Substitutions in a nanobody against a DUF2190 family protein

The target is a DUF2190 family protein from Bacteroidota, possibly one domain of a longer chain.

Target sequence: MAIADLTNEPNQVDTGNDSIVIVRNLDAVRGGRTLDVTGFTPEVIQAGHLIIKQTSNGEYKPMPISGSAYASLPAGHTYAGVLINTVLKSKPFAGIMTNGTVNDVAGPYPVTSAMKTAIDATEGLYITFRAD

Starting nanobody, the first parent: QVQLVESGGGSVQAGGSLRLSCAASGYFSSIYQLAWFRQAPGKGDERVAVIVPPDGYTNYADSVKGRFTISQDNAKNTVYLQMNSLKPEDTALYYCASRLEGSYHRDYDNWGQGTQVTVSS

Residues are numbered sequentially along each chain. The structures and effects described here are computed, not measured: likely, but unverified, predictions from a structural model.

The first design carries Tyr57Gly + Asp55Asn + Gly102Arg + Ser103Tyr. The grip of this variant on the target is predicted to loosen greatly, so the starting nanobody remains the parent. In the parent, Tyr57 in CDR2 packs on the target's Leu73, Thr78, Tyr79 and Ala118, and its side chain hydrogen-bonds to Thr122 and to the backbone of Tyr79. Glycine has no side chain to do any of this, which probably matters most here. Asp55 and Ser103 only graze the target's Ala114 and Asp120, and Gly102 has no steady contact. The model finds no dependable placement for the variant.

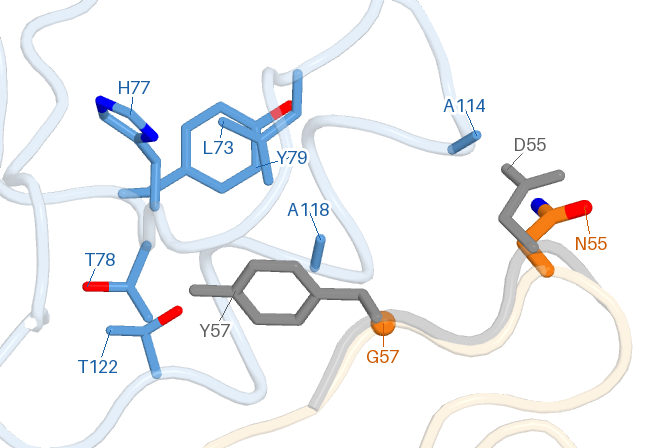
Close-up of Tyr57Gly and Asp55Asn laid onto the parent's pose, with the old side chains in gray, the new in orange and target residues including Leu73, Tyr79 and Thr122 in blue. Here and below, any dashes link polar atoms that lie close in one sampled model; the text goes by what most predictions agree on, which may be fewer bonds.

The second design combines Val52Leu + Asp55Glu + Ser103Gly + Arg106Pro. What this set does, basically, is reduce predicted binding, and by a large margin; the parent stands. Arg106, in CDR3, forms a salt bridge with the target's Asp120 and also hydrogen-bonds to that residue's backbone. Proline is uncharged and can offer neither, a likely part of the loss. Val52 in CDR2 packs on the target's Thr117, and leucine is larger there, but the four changes can't be separated.

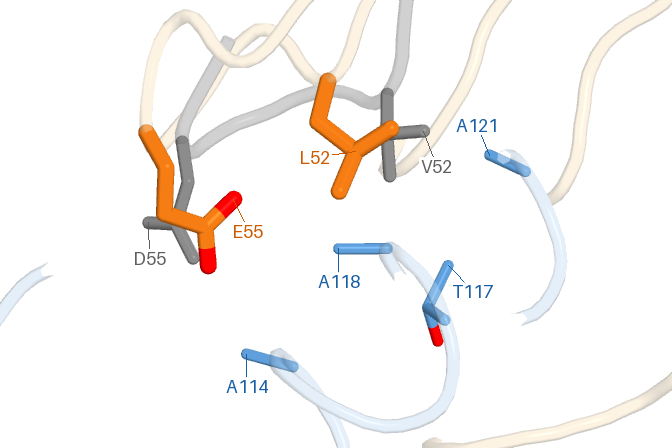
Close-up of Val52Leu and Asp55Glu, with the target's Ala114, Thr117, Ala118 and Ala121.

Next comes a pair in CDR2, Val50Met + Val52His. Adding it to the binder should make binding much weaker, and the parent is kept. Val50 packs on the target's Ala121 and Val52 on its Thr117. Both valines are compact and nonpolar. Methionine is longer and histidine is larger and polar, so the likeliest reading is that one or both suit this closely packed patch poorly. With no reliable pose for the variant, the model can't show which one does the harm.

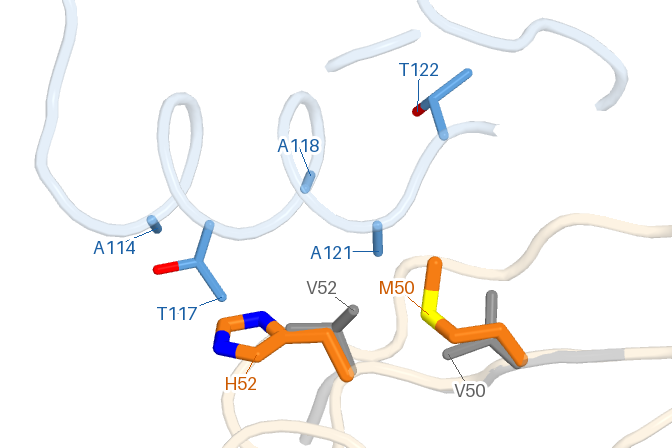
Close-up of Val52His and Val50Met laid onto the parent's pose, with the target's Ala114, Thr117, Ala118, Ala121 and Thr122.

Another design changes Tyr57His + Thr58Asp + Asn59Tyr + Ser103Gly. The grip of this variant on the target loosens greatly in the prediction, and the parent is unchanged. Asn59 sits beside Tyr57 in CDR2, where it packs on the target's Thr122 and its side chain hydrogen-bonds to the backbone of Glu123. Tyrosine is much bulkier than asparagine, and histidine is smaller than the tyrosine it replaces at 57. Two neighboring contact residues therefore change size at once, which may be why the modelled placement is lost.

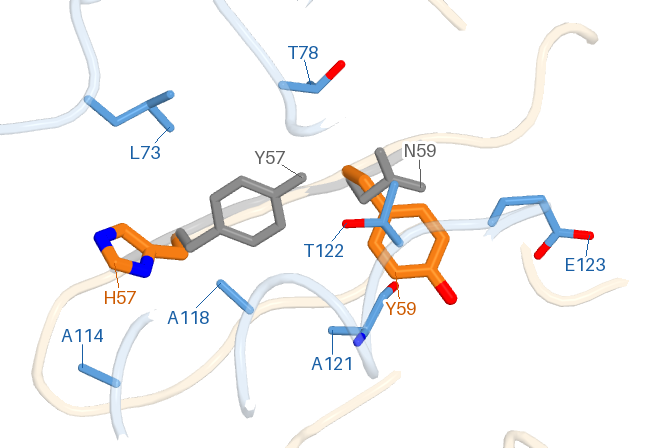
Close-up of Tyr57His and Asn59Tyr laid onto the parent's pose, with target residues including Leu73, Thr78, Thr122 and Glu123.

The following design has Val50Ile + Asp55Gly + Gly102Ala + Arg106Gly. What these substitutions do, basically, is cut predicted binding sharply, so the parent carries on. Arg106 again loses its side chain, and with it the salt bridge to the target's Asp120 and the hydrogen bond to that residue's backbone. That is a plausible main cause, since Val50Ile is a mild change and Gly102 has no steady target contact. Still, the design never tests Arg106Gly alone.

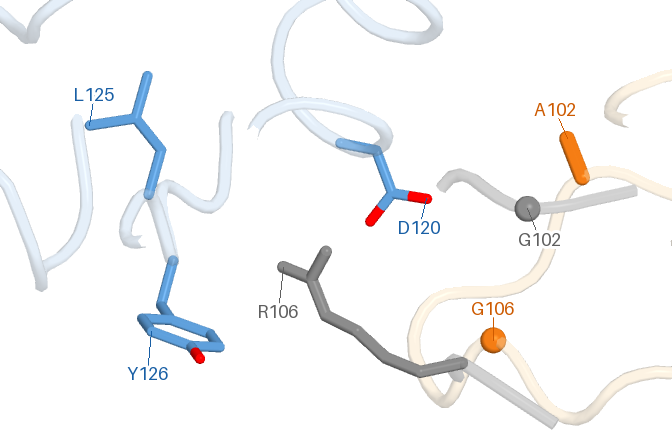
Close-up of Arg106Gly and Gly102Ala laid onto the parent's pose, with the target's Asp120, Leu125 and Tyr126.

A smaller set pairs Tyr57Phe + Ser103Arg. Adding it to the binder should make binding much weaker; the parent holds its place. Phenylalanine keeps the aromatic ring of Tyr57 but lacks the hydroxyl, so it can't make the side-chain hydrogen bonds to the target's Thr122 and the backbone of Tyr79. Losing them probably contributes. Ser103, in CDR3, only brushes the target's Asp120, and what arginine does there is unclear because the model is unsure of the pose.

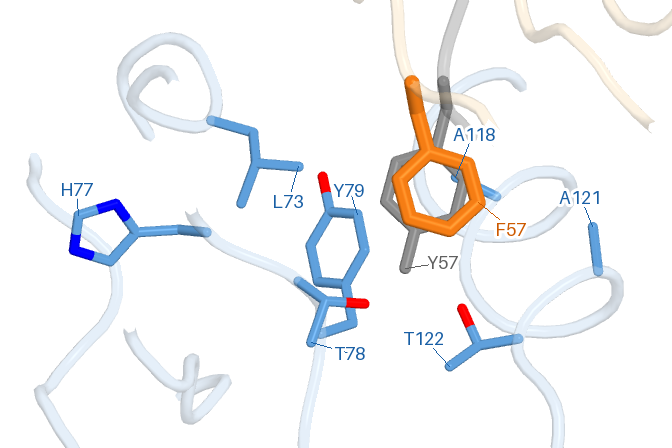
Close-up of Tyr57Phe, with target residues including Leu73, Thr78, Tyr79 and Thr122.

Two CDR3 substitutions come together in Arg99Tyr + Gly102Arg. The grip of this variant on the target is predicted to loosen, plainly though not drastically, and the parent remains. Arg99 forms a salt bridge with the target's Asp120. Tyrosine carries no positive charge to replace it, which likely costs something. The arginine brought in at 102 puts a positive charge elsewhere in the loop, but no trustworthy pose shows whether it meets the target.

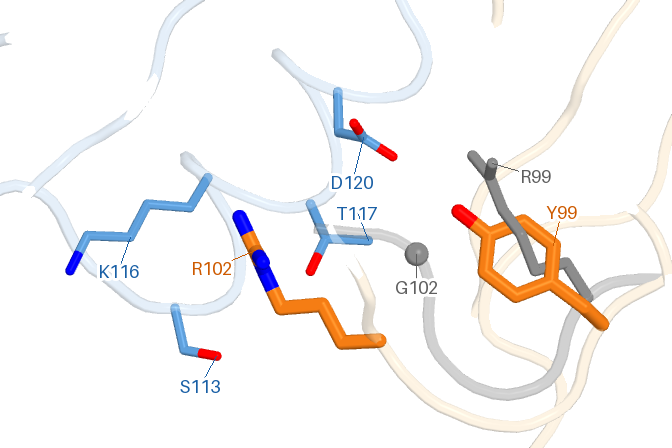
Close-up of Gly102Arg and Arg99Tyr laid onto the parent's pose, with the target's Ser113, Lys116, Thr117 and Asp120.

The next design holds Tyr57Gln + Arg99His + Gly102Tyr + Ser103His. What this combination does, basically, is reduce predicted binding by a wide margin, leaving the parent in place. Glutamine is polar, so it could still hydrogen-bond, but it lacks the aromatic ring that Tyr57 lays against the target's Leu73, Thr78, Tyr79 and Ala118. That is one probable cause. Arg99, the salt-bridge partner of the target's Asp120, changes too, so the blame can't be assigned.

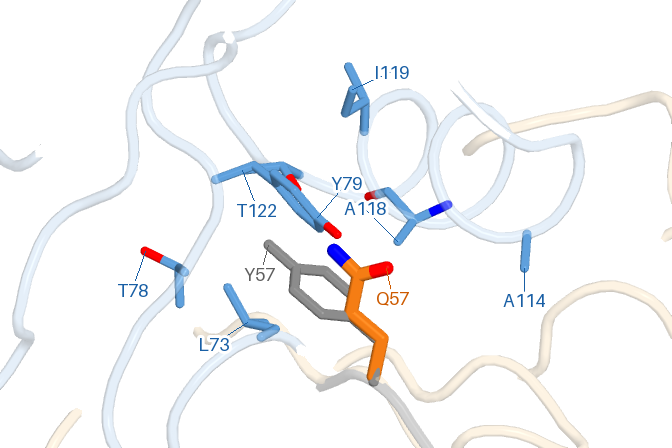
Close-up of Tyr57Gln laid onto the parent's pose, with target residues including Leu73, Thr78, Tyr79 and Thr122.

Now CDR1 changes along with CDR3, in Tyr32Asp + Leu100Tyr. Adding this pair to the binder should make binding tighter, a plain gain, and the variant becomes the new parent. Tyr32 has no steady contact with the target, while Asp32 packs on its Thr117; a smaller, polar side chain may sit more easily beside that threonine. Position 100 touches nothing steadily before or after. Elsewhere, His105 gains a hydrogen bond to the target's Asp120, and Arg106 a salt bridge with its Glu123. Which substitution drives the gain remains open.

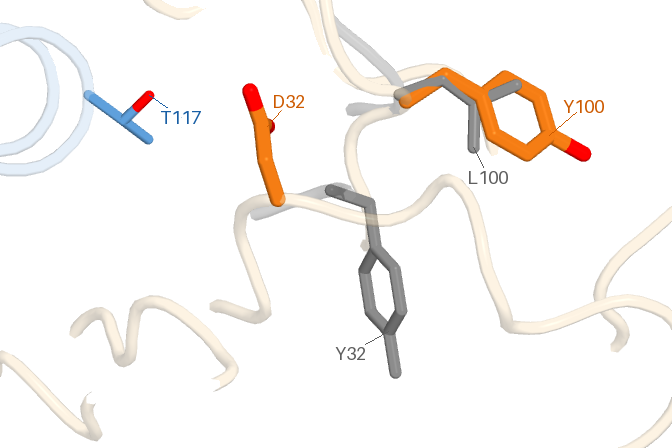
Close-up of Tyr32Asp and Leu100Tyr, with the target's Thr117.

On this new parent, a design tries Asp32Ser + Val50Thr + Tyr57His + Asn59Arg. The grip of the variant on the target is expected to loosen greatly, so the parent stays. Four contact residues change together. Threonine is close to valine in size but polar, where Val50 packs on the target's Ala121. Arginine is far larger than Asn59, which packs on Thr122. The combined disturbance probably explains the result better than any single change, and the model offers no firm pose to examine.

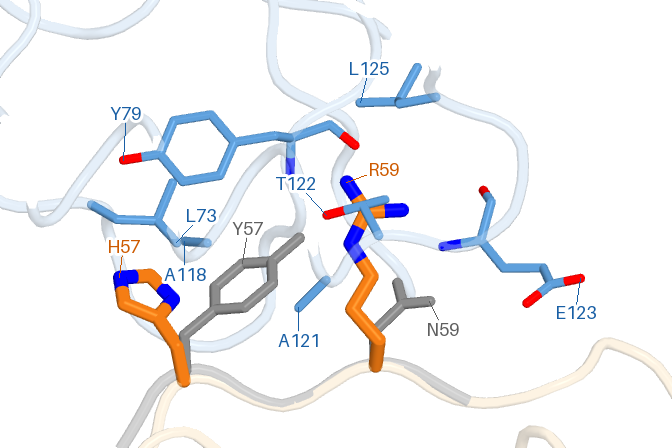
Close-up of Tyr57His and Asn59Arg laid onto the parent's pose, with target residues including Leu73, Tyr79, Thr122 and Glu123.

Gln33His + Tyr100Leu follows, the second of these restoring the original leucine. What the pair does, basically, is weaken predicted binding severely; the parent is retained. Gln33, in CDR1, packs on the target's Ala121 in this parent, and the bulkier ring of histidine may fit less well against that small residue. Tyr100 makes no steady contact, so the contacts give no reason for its part in the loss, if it has one.

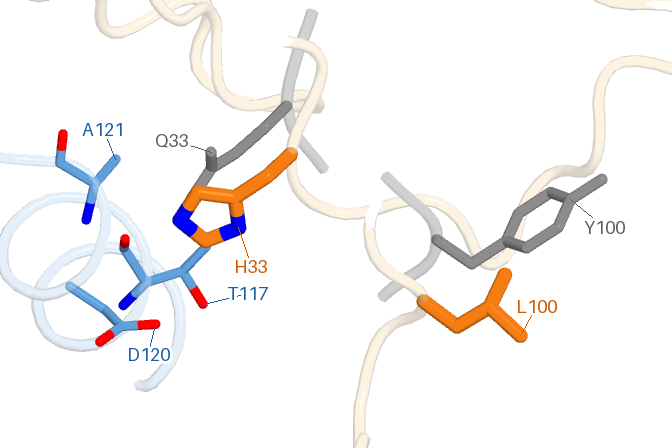
Close-up of Gln33His and Tyr100Leu, with the target's Thr117, Asp120 and Ala121.

Position 33 changes again in Gln33Met + Pro54Glu + Asp55Asn + His105Gly. Adding these four to the binder should make binding tighter, again a plain gain, and the variant becomes the parent. Met33 packs on both Asp120 and Ala121 of the target, and its flexible, nonpolar side chain plausibly suits the alanine. Glu54 and Asn55 lightly touch Ala114, and Asn55 also reaches Ala118. Gly105 gives up the hydrogen bond His105 made to Asp120. Arg106 trades its salt bridge with Glu123 for a hydrogen bond to the backbone of Leu125 and packing on Tyr126. The credit belongs to the set.

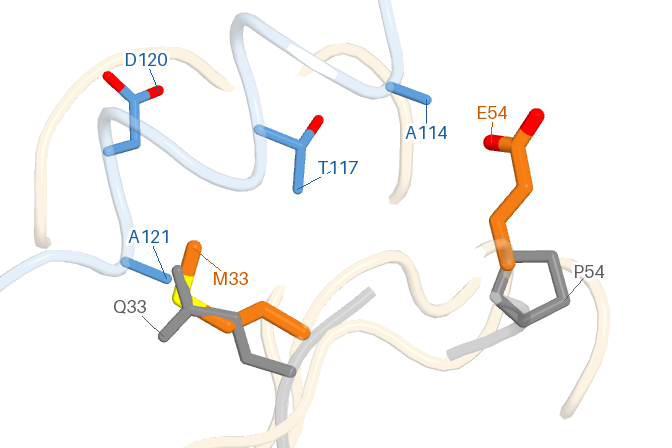
Close-up of Gln33Met and Pro54Glu, with the target's Ala114, Thr117, Asp120 and Ala121.

The next design brings Val52Asn + Tyr57Ile + Tyr104Arg + Arg106Ser. The grip of this variant on the target is predicted to loosen greatly, and the parent is kept. Isoleucine is nonpolar but has neither the ring nor the hydroxyl of Tyr57, so the hydrogen bonds to the target's Tyr79 backbone and Thr122 can't form. Serine is also much shorter than Arg106, which by now hydrogen-bonds to the backbone of Asp120, Thr122 and Leu125. Either loss could be costly; together they are hard to tell apart.

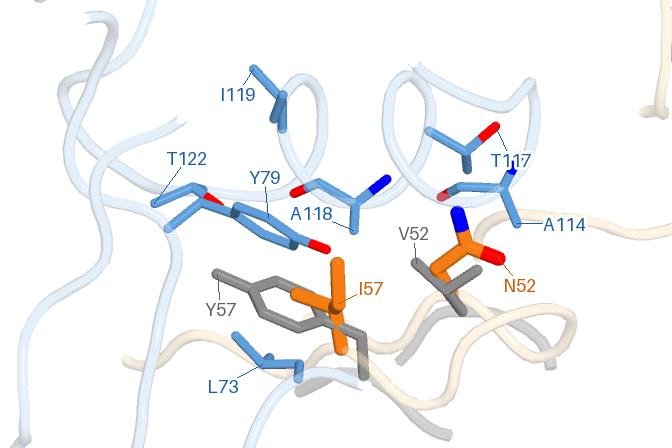
Close-up of Tyr57Ile and Val52Asn laid onto the parent's pose, with target residues including Leu73, Tyr79, Thr117 and Thr122.

Another set is Asp32Asn + Glu54Tyr + Asn59Thr + Arg99Lys. What it does, basically, is reduce predicted binding heavily, so the parent goes on unchanged. Several of these swaps look gentle: asparagine is nearly the size of aspartate, and lysine keeps the positive charge that Arg99 directs at the target's Asp120. Threonine, though, lacks the amide of Asn59, whose side chain hydrogen-bonds to the backbone of Glu123, and this may account for some of the loss.

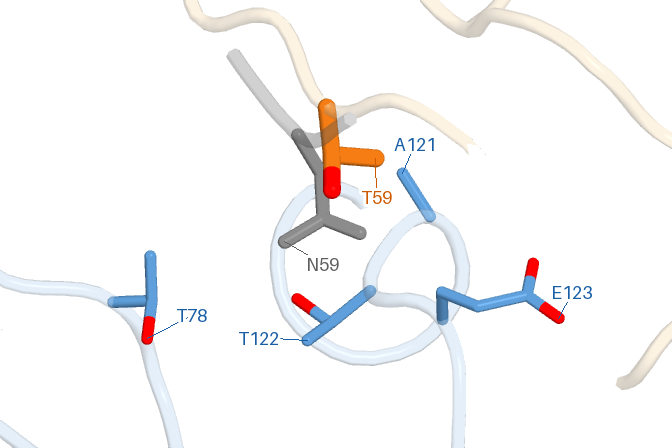
Close-up of Asn59Thr, with the target's Thr78, Ala121, Thr122 and Glu123.

Two light trims make up Asn55Ser + Tyr104Phe. Adding them to the binder should make binding weaker, a plain loss rather than a large one, and the parent remains. Tyr104 in CDR3 packs on the target's Thr128 and hydrogen-bonds to it; Phe104 has no hydroxyl and makes no steady contact. The shorter Ser55 likewise loses the light touches of Asn55 on Ala114 and Ala118. Losing both small contacts may explain the drop, but their shares are unknown.

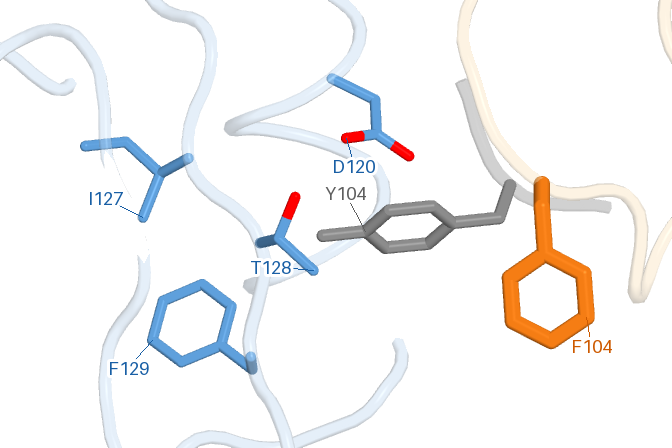
Close-up of Tyr104Phe, with the target's Asp120, Ile127, Thr128 and Phe129.

A design with Asp32Gly + Tyr57Asn + Asn59Gly + Gly105Arg comes next. The grip of this variant on the target loosens greatly in the model, and the parent holds. Asp32 and Asn59 both lose their side chains, while Tyr57 is cut down to a small polar residue without a ring. With so much contact surface removed, a large loss is unsurprising. Arg105 replaces a glycine that only grazes Asp120, and its own effect is hidden.

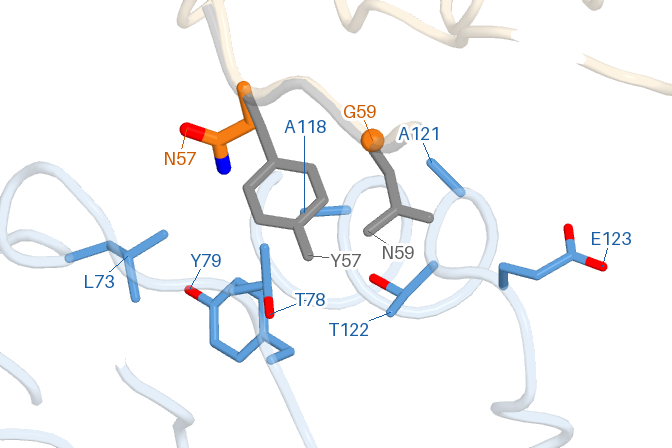
Close-up of Tyr57Asn and Asn59Gly laid onto the parent's pose, with target residues including Leu73, Tyr79, Thr122 and Glu123.

Serines arrive in CDR2 with Asn55Lys + Tyr57Ser + Asn59Ser + Tyr104His. What this group does, basically, is lower predicted binding by a large amount; the parent stays. Serine can hydrogen-bond, but it is far too small to cover the target's Leu73, Thr78, Tyr79, Ala118 and Ala121 as Tyr57 does. That loss of packing is a likely contributor, alongside the shortened residue at 59.

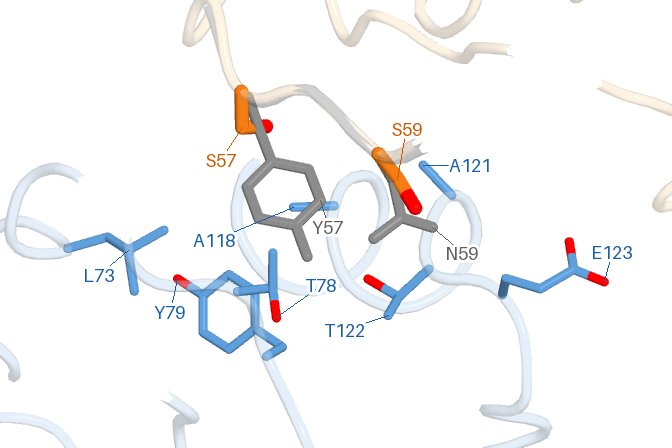
Close-up of Tyr57Ser and Asn59Ser laid onto the parent's pose, with target residues including Leu73, Tyr79, Thr122 and Glu123.

The last design combines Ser29Asp + Pro53Lys + Tyr104Ser + Arg106His. Adding this set to the binder should make binding tighter, a plain gain, and it replaces the parent. His106 keeps the side-chain hydrogen bonds to the backbone of the target's Asp120 and Leu125 and still packs on Tyr126, though it drops the one to Thr122. Being polar and aromatic, histidine plausibly suits this spot. Ser104 gives up Thr128 and only brushes Asp120. Asp29 and Lys53 have no steady contact. Meanwhile Met33 also packs on Thr117, Val52 on Ala118 and Arg99 on Asp120. No single substitution can claim the gain.

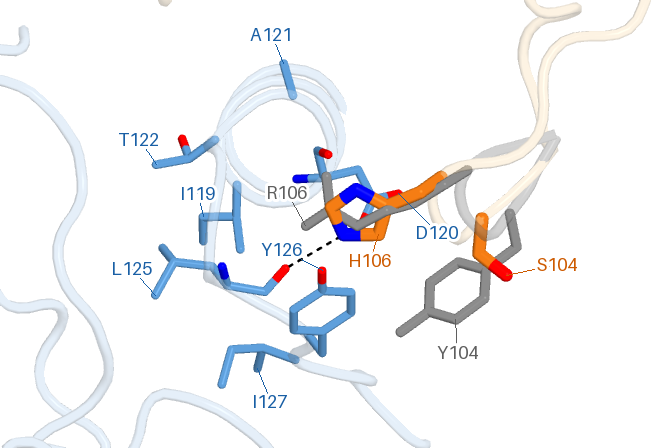
Close-up of Arg106His and Tyr104Ser, with target residues including Asp120, Thr122, Leu125 and Tyr126.

This is the best design overall, predicted to bind far better than the starting nanobody, with a confidently modelled interface.

Final design: QVQLVESGGGSVQAGGSLRLSCAASGYFDSIDMLAWFRQAPGKGDERVAVIVKENGYTNYADSVKGRFTISQDNAKNTVYLQMNSLKPEDTALYYCASRYEGSSGHDYDNWGQGTQVTVSS

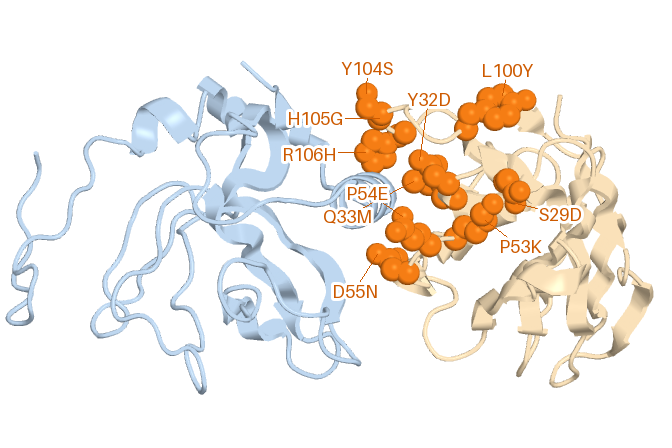
The whole final complex, with the target in pale blue, the binder in pale orange and the side chains that differ from the start shown as orange spheres.

What does this target want from a binder? The predictions favor a tyrosine at position 57, with both its ring and its hydroxyl: the ring covers Leu73, Thr78, Tyr79, Ala118 and Ala121, and the hydroxyl serves Thr122 and the backbone of Tyr79. Every design that replaces it is predicted to do much worse, though always with other changes present. Next to it, Asn59 is favored for Thr122 and the backbone of Glu123; larger and smaller replacements alike appear only in losing sets.

Compact, nonpolar valines are favored at 50 and 52, against Ala121, Thr117 and Ala118. Longer or polar side chains there are best avoided. In CDR1, the predictions favor aspartate at 32 and methionine at 33, where they meet Thr117, Asp120 and Ala121, but each arrived with company.

The acidic residues Asp120 and Glu123 call for positive charge. Arg99 pairs with Asp120, and Arg47, never varied here, pairs with Glu123 and hydrogen-bonds to the backbone of Ala121. At 106, the side chain should reach the backbone of Asp120 and Leu125: arginine and histidine both do, while proline, glycine and serine occur only in losing designs.

Some positions leave more doubt. Asn55 ends up hydrogen-bonded to the backbone of Ala114, yet the same substitution also appears in a losing set. Contact with Thr128 through position 104 seems dispensable, since the best design lacks it. Above all, the predictions favor leaving the CDR2 contacts intact and looking for gains in CDR1 and CDR3 around them.